User: The target is a bacterial DUF2769 domain-containing protein: MGKYDRIDKFGIEKMEKAEYQKRQDYVLKKCKCPACPTYVAGDAPTGYCFPLIGTSKKIQWEKDCVCQTCAIYKEYELTHTFYCTRCSQVCQALKVEGISDQGGGG

The starting nanobody, numbered sequentially, is: QVQLVESGGGLVQAGGSLRLSCAASGITGFILEMAWYRQDPGKQRALVARIFIGGSTKYDDSVKGRFTISRDNAKNTVHLQMNSLKPEDTAVYYCNALLAGYFLDYWGQGTQVTVSS

Co-folded model of the target and the binder:
Amino acid sequence: MGKYDRIDKFGIEKMEKAEYQKRQDYVLKKCKCPACPTYVAGDAPTGYCFPLIGTSKKIQWEKDCVCQTCAIYKEYELTHTFYCTRCSQVCQALKVEGISDQGGGG
Amino acid sequence: QVQLVESGGGLVQAGGSLRLSCAASGITGFILEMAWYRQDPGKQRALVARIFIGGSTKYDDSVKGRFTISRDNAKNTVHLQMNSLKPEDTAVYYCNALLAGYFLDYWGQGTQVTVSS
Repeated sequence: MGKYDRIDKFGIEKMEKAEYQKRQDYVLKKCKCPACPTYVAGDAPTGYCFPLIGTSKKIQWEKDCVCQTCAIYKEYELTHTFYCTRCSQVCQALKVEGISDQGGGG
Repeated sequence: QVQLVESGGGLVQAGGSLRLSCAASGITGFILEMAWYRQDPGKQRALVARIFIGGSTKYDDSVKGRFTISRDNAKNTVHLQMNSLKPEDTAVYYCNALLAGYFLDYWGQGTQVTVSS
């Protein structure tokens, strides 16, 4: 097991680029964000843990996070919270590992 | 605006080397992967090499052992070191970047590589 398996929990690097959308659709289908205290009604697309979604443009405050109870969180063994405001799983994992990226909030 | 600017192409003799560079500017998130593609006249662009943000790479079989892709995440640059060049490597080479957020895929303008025998 390589170090990057802990970073790329969705396995993006092992997929063909054309398959990214299928994985994104699966994540969105099971996303629990609409039931979260931090979620703002009408926000879209949800699924902020997935790297191709991006952070919310409507959520201003972190109230509470229910991601740890989400089926996606359990299935892919995610390790962070508040993906909606901070950034996706891979983004937060890269920051913890000390691998720099460019730009904020992505 | 996100822009990808390639450099380093040109004319070289068979057996020679070139180093292609691509700099991304206007980035508002992080670049999940960067890649080099080639295009022959009348054909679709074909993957030459890609590098994922964590450092994982994939190469077309025809360039393995001769080409090396690398990226500098702090500078948002990707390089393709092209060694032991052959006339069949002649093509337009395009830089590609997939940004996190909103499924945004960006392309450079292309740089000509010509390998003479």

Expert: All structures and binding outcomes here are computed predictions, not measurements.

User: The first round swaps nanobody Gly54 to Leu in CDR2 and Leu99 to Gly in CDR3. Gly54's backbone hydrogen-bonds to target Tyr4, while Leu99 only grazes target Leu52. Does this give the target a stronger partner?

Expert: Yes, a stronger one is predicted, and it becomes the template for further swaps. Leu54 rests against target Tyr4 and Ile7, while binder Tyr102 loses contact with target Lys57. The added hydrophobic packing may explain the gain, though the two swaps aren't separated.

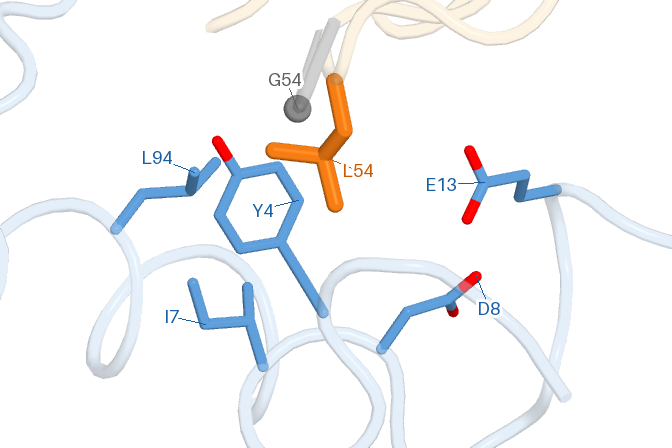
Gly54 to Leu near target Tyr4 and Ile7, with the old residue gray, the new orange and the target's blue. Each close-up shows one of several predicted models, with close polar atoms joined by dashes; the discussion ignores those that don't recur across predictions.

User: Next come Leu54 to Gly and Leu98 to Phe. Leu54 touches target Tyr4 and Ile7, and Leu98, in CDR3, touches target Tyr20 and Leu52. Are these worth keeping?

Expert: No, predicted binding declines sharply, and no reliable binding arrangement emerges. Since the starting design accommodates Gly54, the likelier cause is the larger ring crowding position 98.

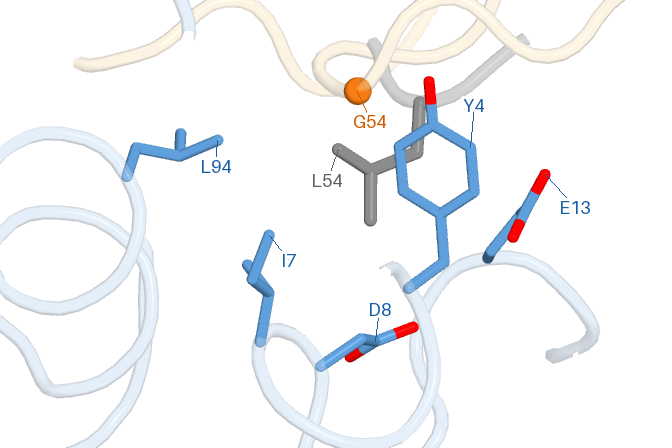
Leu54 to Gly beside target Tyr4, Ile7 and Leu94.

User: Rate Phe30 to Arg with Arg50 to Leu: helps, hurts or neutral? Phe30, in CDR1, lies against target Cys91, Leu94 and Asp101. Arg50, in CDR2, hydrogen-bonds to target Met15's backbone.

Expert: It hurts badly in the prediction, leaving the nanobody's placement uncertain. One swap puts charge on a largely nonpolar patch and the other removes a hydrogen-bond donor, so either could be responsible.

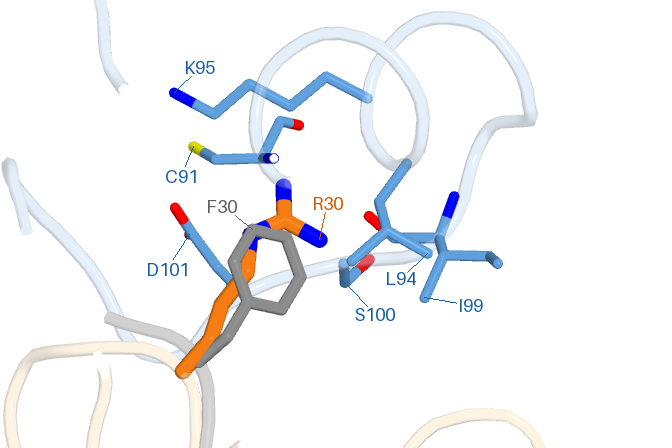
Phe30 to Arg, overlaid on the earlier pose, near target Cys91, Leu94 and Asp101.

User: Gly101, in CDR3, makes a backbone-to-backbone hydrogen bond with target Pro51. Is Gly101 to Pro enhancing, neutral or detrimental for affinity?

Expert: Detrimental, as modelled. Pro101 touches target Gly54, but the hydrogen bond is gone. Proline has no backbone NH and restricts the loop's shape, which probably suits this close backbone pairing poorly.

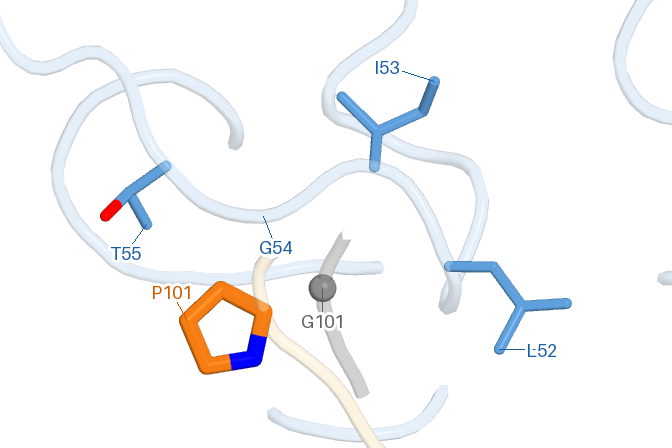
Gly101 to Pro beside target Leu52, Ile53 and Gly54.

User: The binder's Ile53, in CDR2, leans on target Leu94. Could you check whether Ile53 to Val makes a stronger partner than the template?

Expert: Yes, it is predicted to be stronger, and Val53 joins the template. It still touches target Leu94, but the nanobody shifts. Binder Leu32 now meets target Leu52, binder Leu54 reaches target Leu94, and binder Gly101 gains a backbone bond with target Leu52. Binder Phe30 loses target Asp101. Trimming one carbon may let the neighbouring loops settle closer.

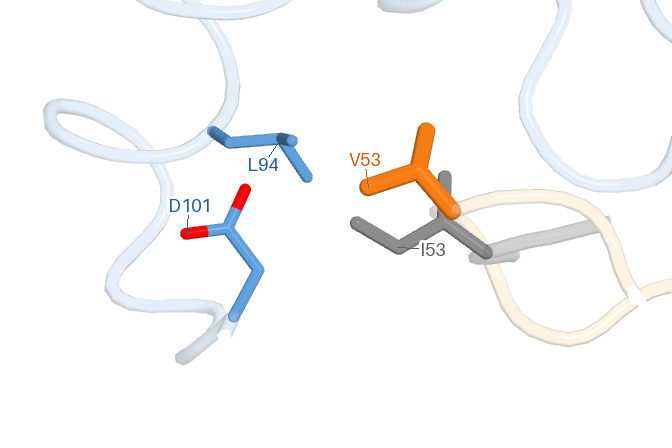
Ile53 to Val near target Leu94 and Asp101.

User: Would Val53 to Ile with Leu98 to Arg be worth adopting? Val53 contacts target Leu94, and Leu98 sits against target Tyr20 and Leu52.

Expert: No, computed binding falls steeply, with no dependable pose. Restoring Ile53 presumably costs something, but earlier designs dock with it. Arg98 is more suspect: like phenylalanine, it is larger than leucine, and it also brings charge to a hydrophobic contact.

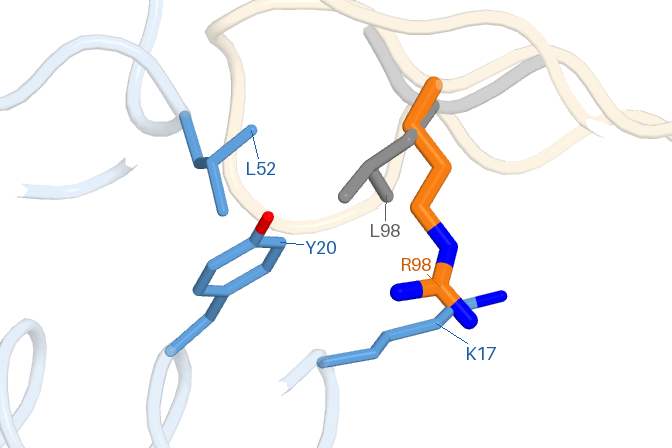
Leu98 to Arg, overlaid on the earlier pose, near target Lys17, Tyr20 and Leu52.

User: How would you rate Thr28 to Ala with Arg50 to Lys? Thr28, in CDR1, brushes target Gly105. Arg50 hydrogen-bonds to the target's Tyr20 and Met15 backbone.

Expert: The pair hurts predicted binding greatly, and the complex is left unresolved. Lysine keeps the charge but lacks arginine's broad, flat array of donors, so it may fail to bridge both partners. This round alone cannot exclude an effect of Ala28.

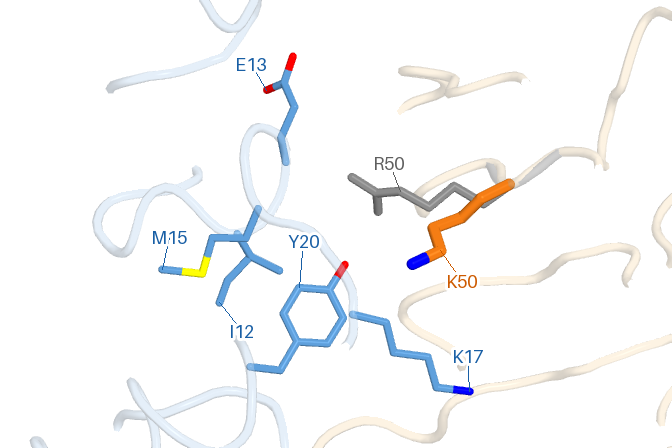
Arg50 to Lys, overlaid on the earlier pose, near target Glu13, Met15 and Tyr20.

User: Ala100, in CDR3, only skims target Pro51 through Gly54. How would you classify Ala100 to Gly?

Expert: Detrimental to predicted affinity. Gly100 makes no steady contact, and neighbouring Gly101 loses its backbone bonds to target Leu52 and Ile53. Three consecutive glycines may leave the binder loop too flexible to hold that pairing.

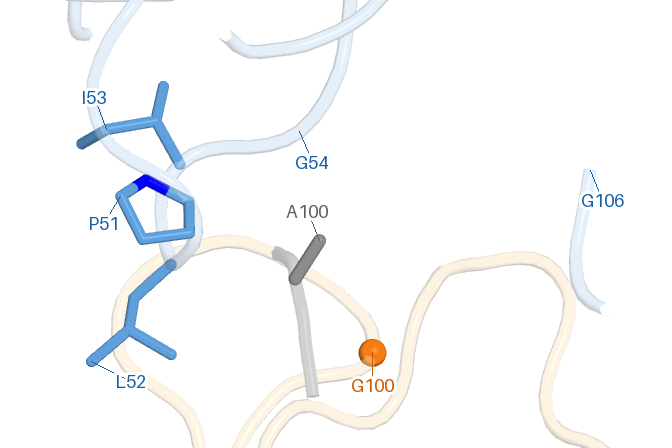
Ala100 to Gly beside target Pro51, Leu52 and Ile53.

User: Do Arg50 to Ser and Gly101 to Arg make a stronger partner? Arg50 bonds to target Met15 and Tyr20, and Gly101 pairs with the backbone of target Leu52 and Ile53.

Expert: No, a far weaker one is expected, and its contacts can't be assigned reliably. Serine is probably too short to replace arginine's bonds, while a long side chain at 101 may disturb the backbone pairing.

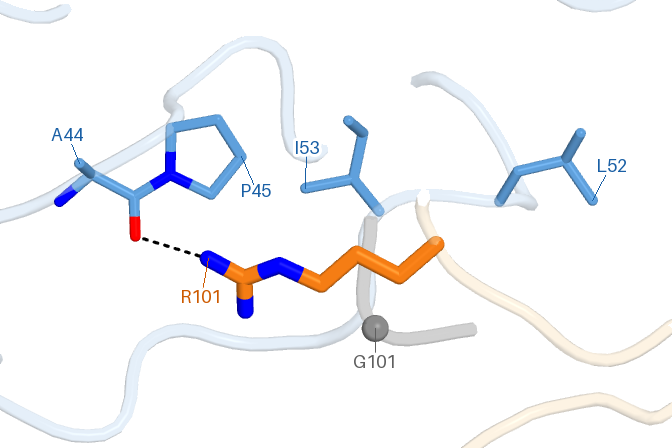
Gly101 to Arg near target Pro45, Leu52 and Ile53.

User: Thr28 lightly touches target Gly105, and Asp105, in the binder's CDR3, forms a salt bridge with target Lys17. Are Thr28 to Glu and Asp105 to Trp worth keeping?

Expert: No, modelled binding drops heavily, without a credible docked structure. Replacing the salt bridge's acid with a bulky neutral ring is a plausible cause, though Glu28 may contribute.

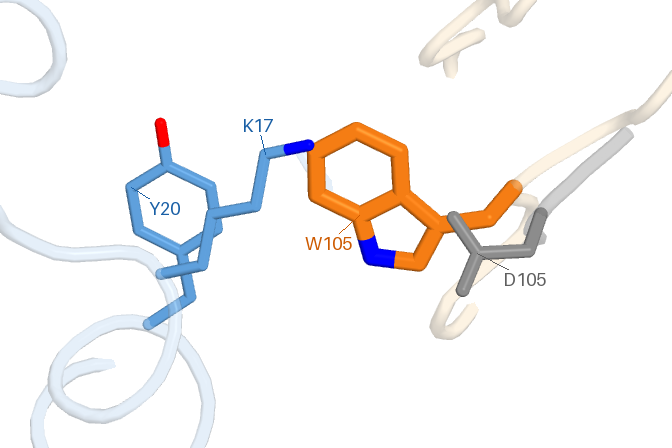
Asp105 to Trp near target Lys17 and Tyr20.

User: Rate Phe30 to Leu with Asp105 to Gln. Phe30 covers target Val90, Cys91 and Leu94, while Asp105 pairs with target Lys17.

Expert: It hurts severely, according to the prediction, and the binding position is unclear. Leucine offers less surface than the ring, and glutamine is polar but uncharged. Either loss could matter.

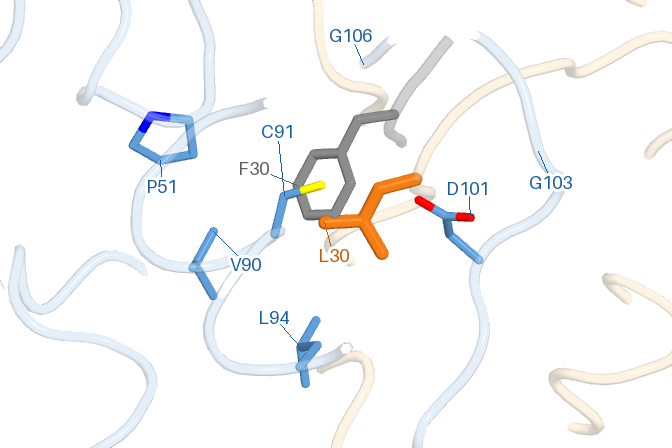
Phe30 to Leu near target Val90, Cys91 and Leu94.

User: Classify Leu54 to Tyr with Lys58 to Arg, both in CDR2. Leu54 touches target Tyr4, Ile7 and Leu94, and Lys58 forms a salt bridge with target Glu16.

Expert: Strongly enhancing in the prediction, so both enter the template. Tyr54 lies against target Tyr4, Ile7, Asp8, Glu13 and Val90 and hydrogen-bonds to that aspartate. Arg58 keeps the salt bridge and adds bonds to the backbone of target Glu13 and Met15. Binder Ser56 gains target Tyr4, and binder Ala100 takes over from Leu98 against target Leu52. Both swaps seem to preserve a role while adding hydrogen bonds, and neither can take sole credit.

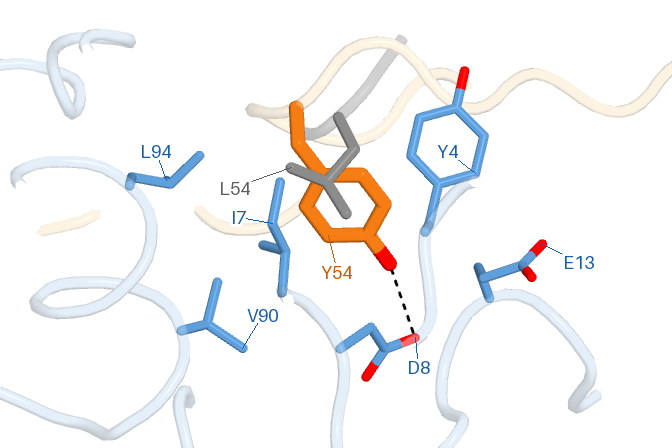
Leu54 to Tyr among target Tyr4, Ile7, Asp8, Glu13 and Val90.

User: Do Gly101 to Arg and Phe103 to Leu give a stronger partner? Gly101 pairs with the backbone of target Leu52 and Ile53. Phe103, in CDR3, contacts target Tyr20, Gln21, Gln24 and Leu52, with a backbone bond to the last.

Expert: No, a much weaker one is predicted. The pose shifts, both positions lose their backbone bonds, and Leu103 misses target Gln24. Arg101 lands near target Lys57, where like charges probably repel. Binder Leu32, Arg50 and Ser56 also lose contacts with target Pro51, Glu13 and Tyr4, respectively. Either swap could drive this disruption.

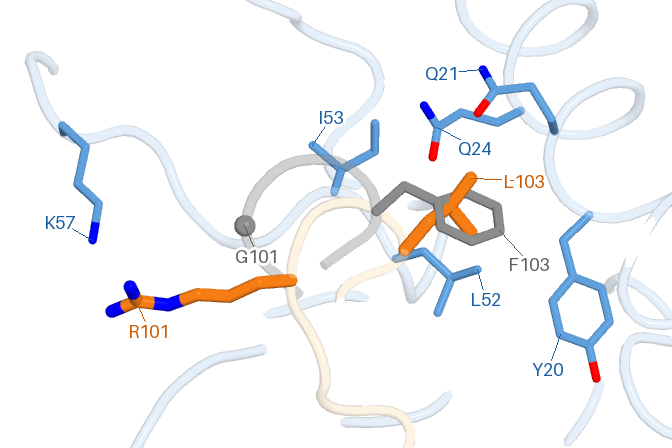
Phe103 to Leu and Gly101 to Arg near target Tyr20, Gln24, Leu52 and Lys57.

User: Is Thr28 to Ala worth keeping on its own? Thr28 just grazes target Gly104 and Gly105.

Expert: Not especially; predicted binding barely changes, so the template stays. Ala28 has no lasting contact, and binder Arg58 loses its bond to target Met15. This tolerance suggests that Arg50 to Lys causes the drop in the earlier pair, although the template differs.

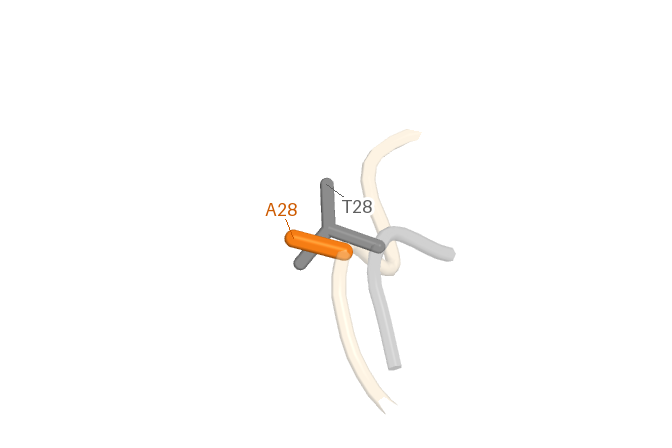
Thr28 to Ala, with no target residue close enough to draw.

User: Leu32, in CDR1, nestles against target Ile12, Pro51 and Leu52. Does Leu32 to Tyr help, hurt or do neither?

Expert: It hurts computed binding greatly. Tyr32 keeps target Pro51 and Leu52 but trades Ile12 for Val90. Binder Tyr54, Tyr102 and Phe103 lose target Glu13, Leu28 and Gln24, respectively. The larger, more polar ring probably fits this hydrophobic spot poorly and displaces the other loops.

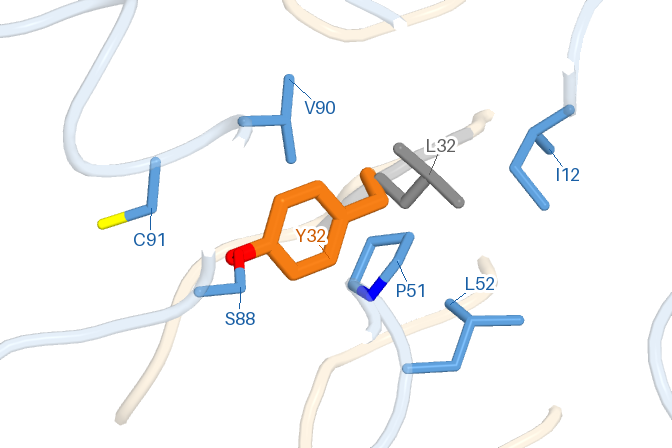
Leu32 to Tyr near target Ile12, Pro51, Leu52 and Val90.

User: Classify Phe52 to Val. This CDR2 ring rests on target Ile12 and Glu13.

Expert: Strongly detrimental to modelled affinity, with no trustworthy placement. Short, branched valine probably cannot cover the surface that the ring does.

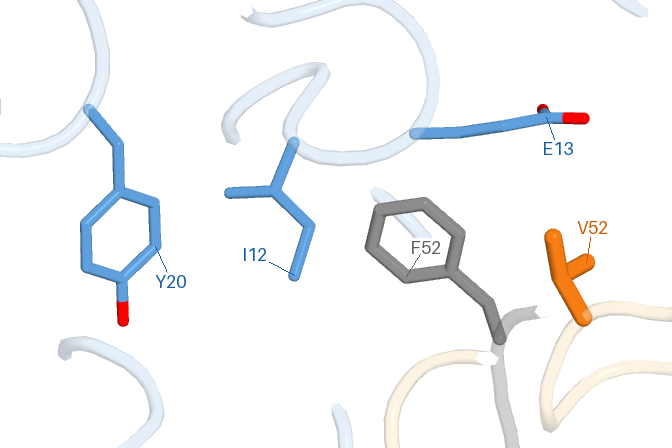
Phe52 to Val near target Ile12, Glu13 and Tyr20.

User: Would Asn96 to Tyr with Gly101 to Val make a stronger partner? Asn96, in CDR3, hydrogen-bonds to target Lys17, and Gly101 to the backbone of target Leu52 and Ile53.

Expert: No, the prediction is a far weaker partner with no settled pose. Tyrosine may crowd target Lys17, and valine may hinder the backbone pairing, as proline and arginine appear to.

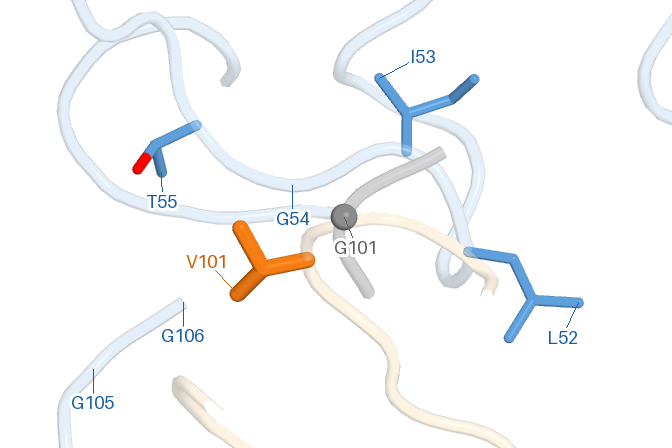
Gly101 to Val, overlaid on the earlier pose, near target Leu52, Ile53 and Gly54.

User: Which design is best overall, and what does this target want?

Expert: The best carries Ile53 to Val, Gly54 to Tyr, Lys58 to Arg and Leu99 to Gly. It has a confidently modelled interface and is predicted to bind far better than the start: QVQLVESGGGLVQAGGSLRLSCAASGITGFILEMAWYRQDPGKQRALVARIFVYGSTRYDDSVKGRFTISRDNAKNTVHLQMNSLKPEDTAVYYCNALGAGYFLDYWGQGTQVTVSS

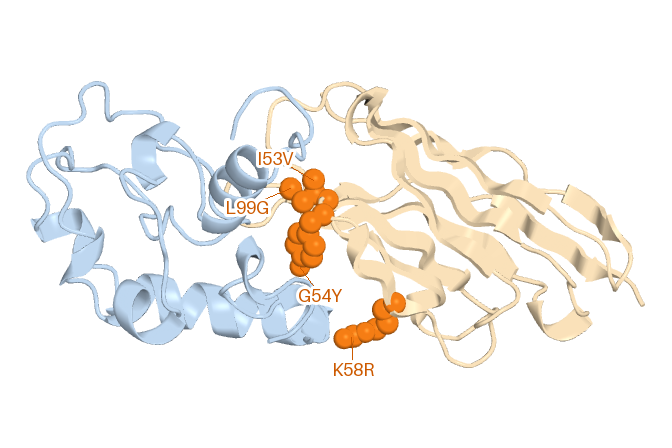
The final complex, with the target pale blue, the binder pale orange and side chains that differ from the start as orange spheres.

In CDR2, the predictions favor a compact Val53 against target Leu94, an aromatic Phe52 over target Ile12, and Tyr54 together with Arg58, which add hydrogen bonds to the target's Asp8 and nearby backbone. Binder Arg50 links that backbone to target Tyr20.

In CDR1, they favor hydrophobic side chains of matched size: Phe30 on target Val90, Cys91 and Leu94, and Leu32 on target Ile12, Pro51 and Leu52.

In CDR3, they favor keeping Ala100 and Gly101, so that Gly101, Tyr102 and Phe103 can pair with the target backbone at Leu52 and Ile53. The binder's polar Asn96, hydrophobic Leu98 and acidic Asp105 surround target Lys17.

They argue against tyrosine at binder position 32, valine at 52, glycine at 100 and proline at 101. Replacing Arg50, enlarging Leu98, shrinking Phe30 or Phe103, and neutralizing Asp105 also look unfavorable, though that evidence comes only from paired swaps.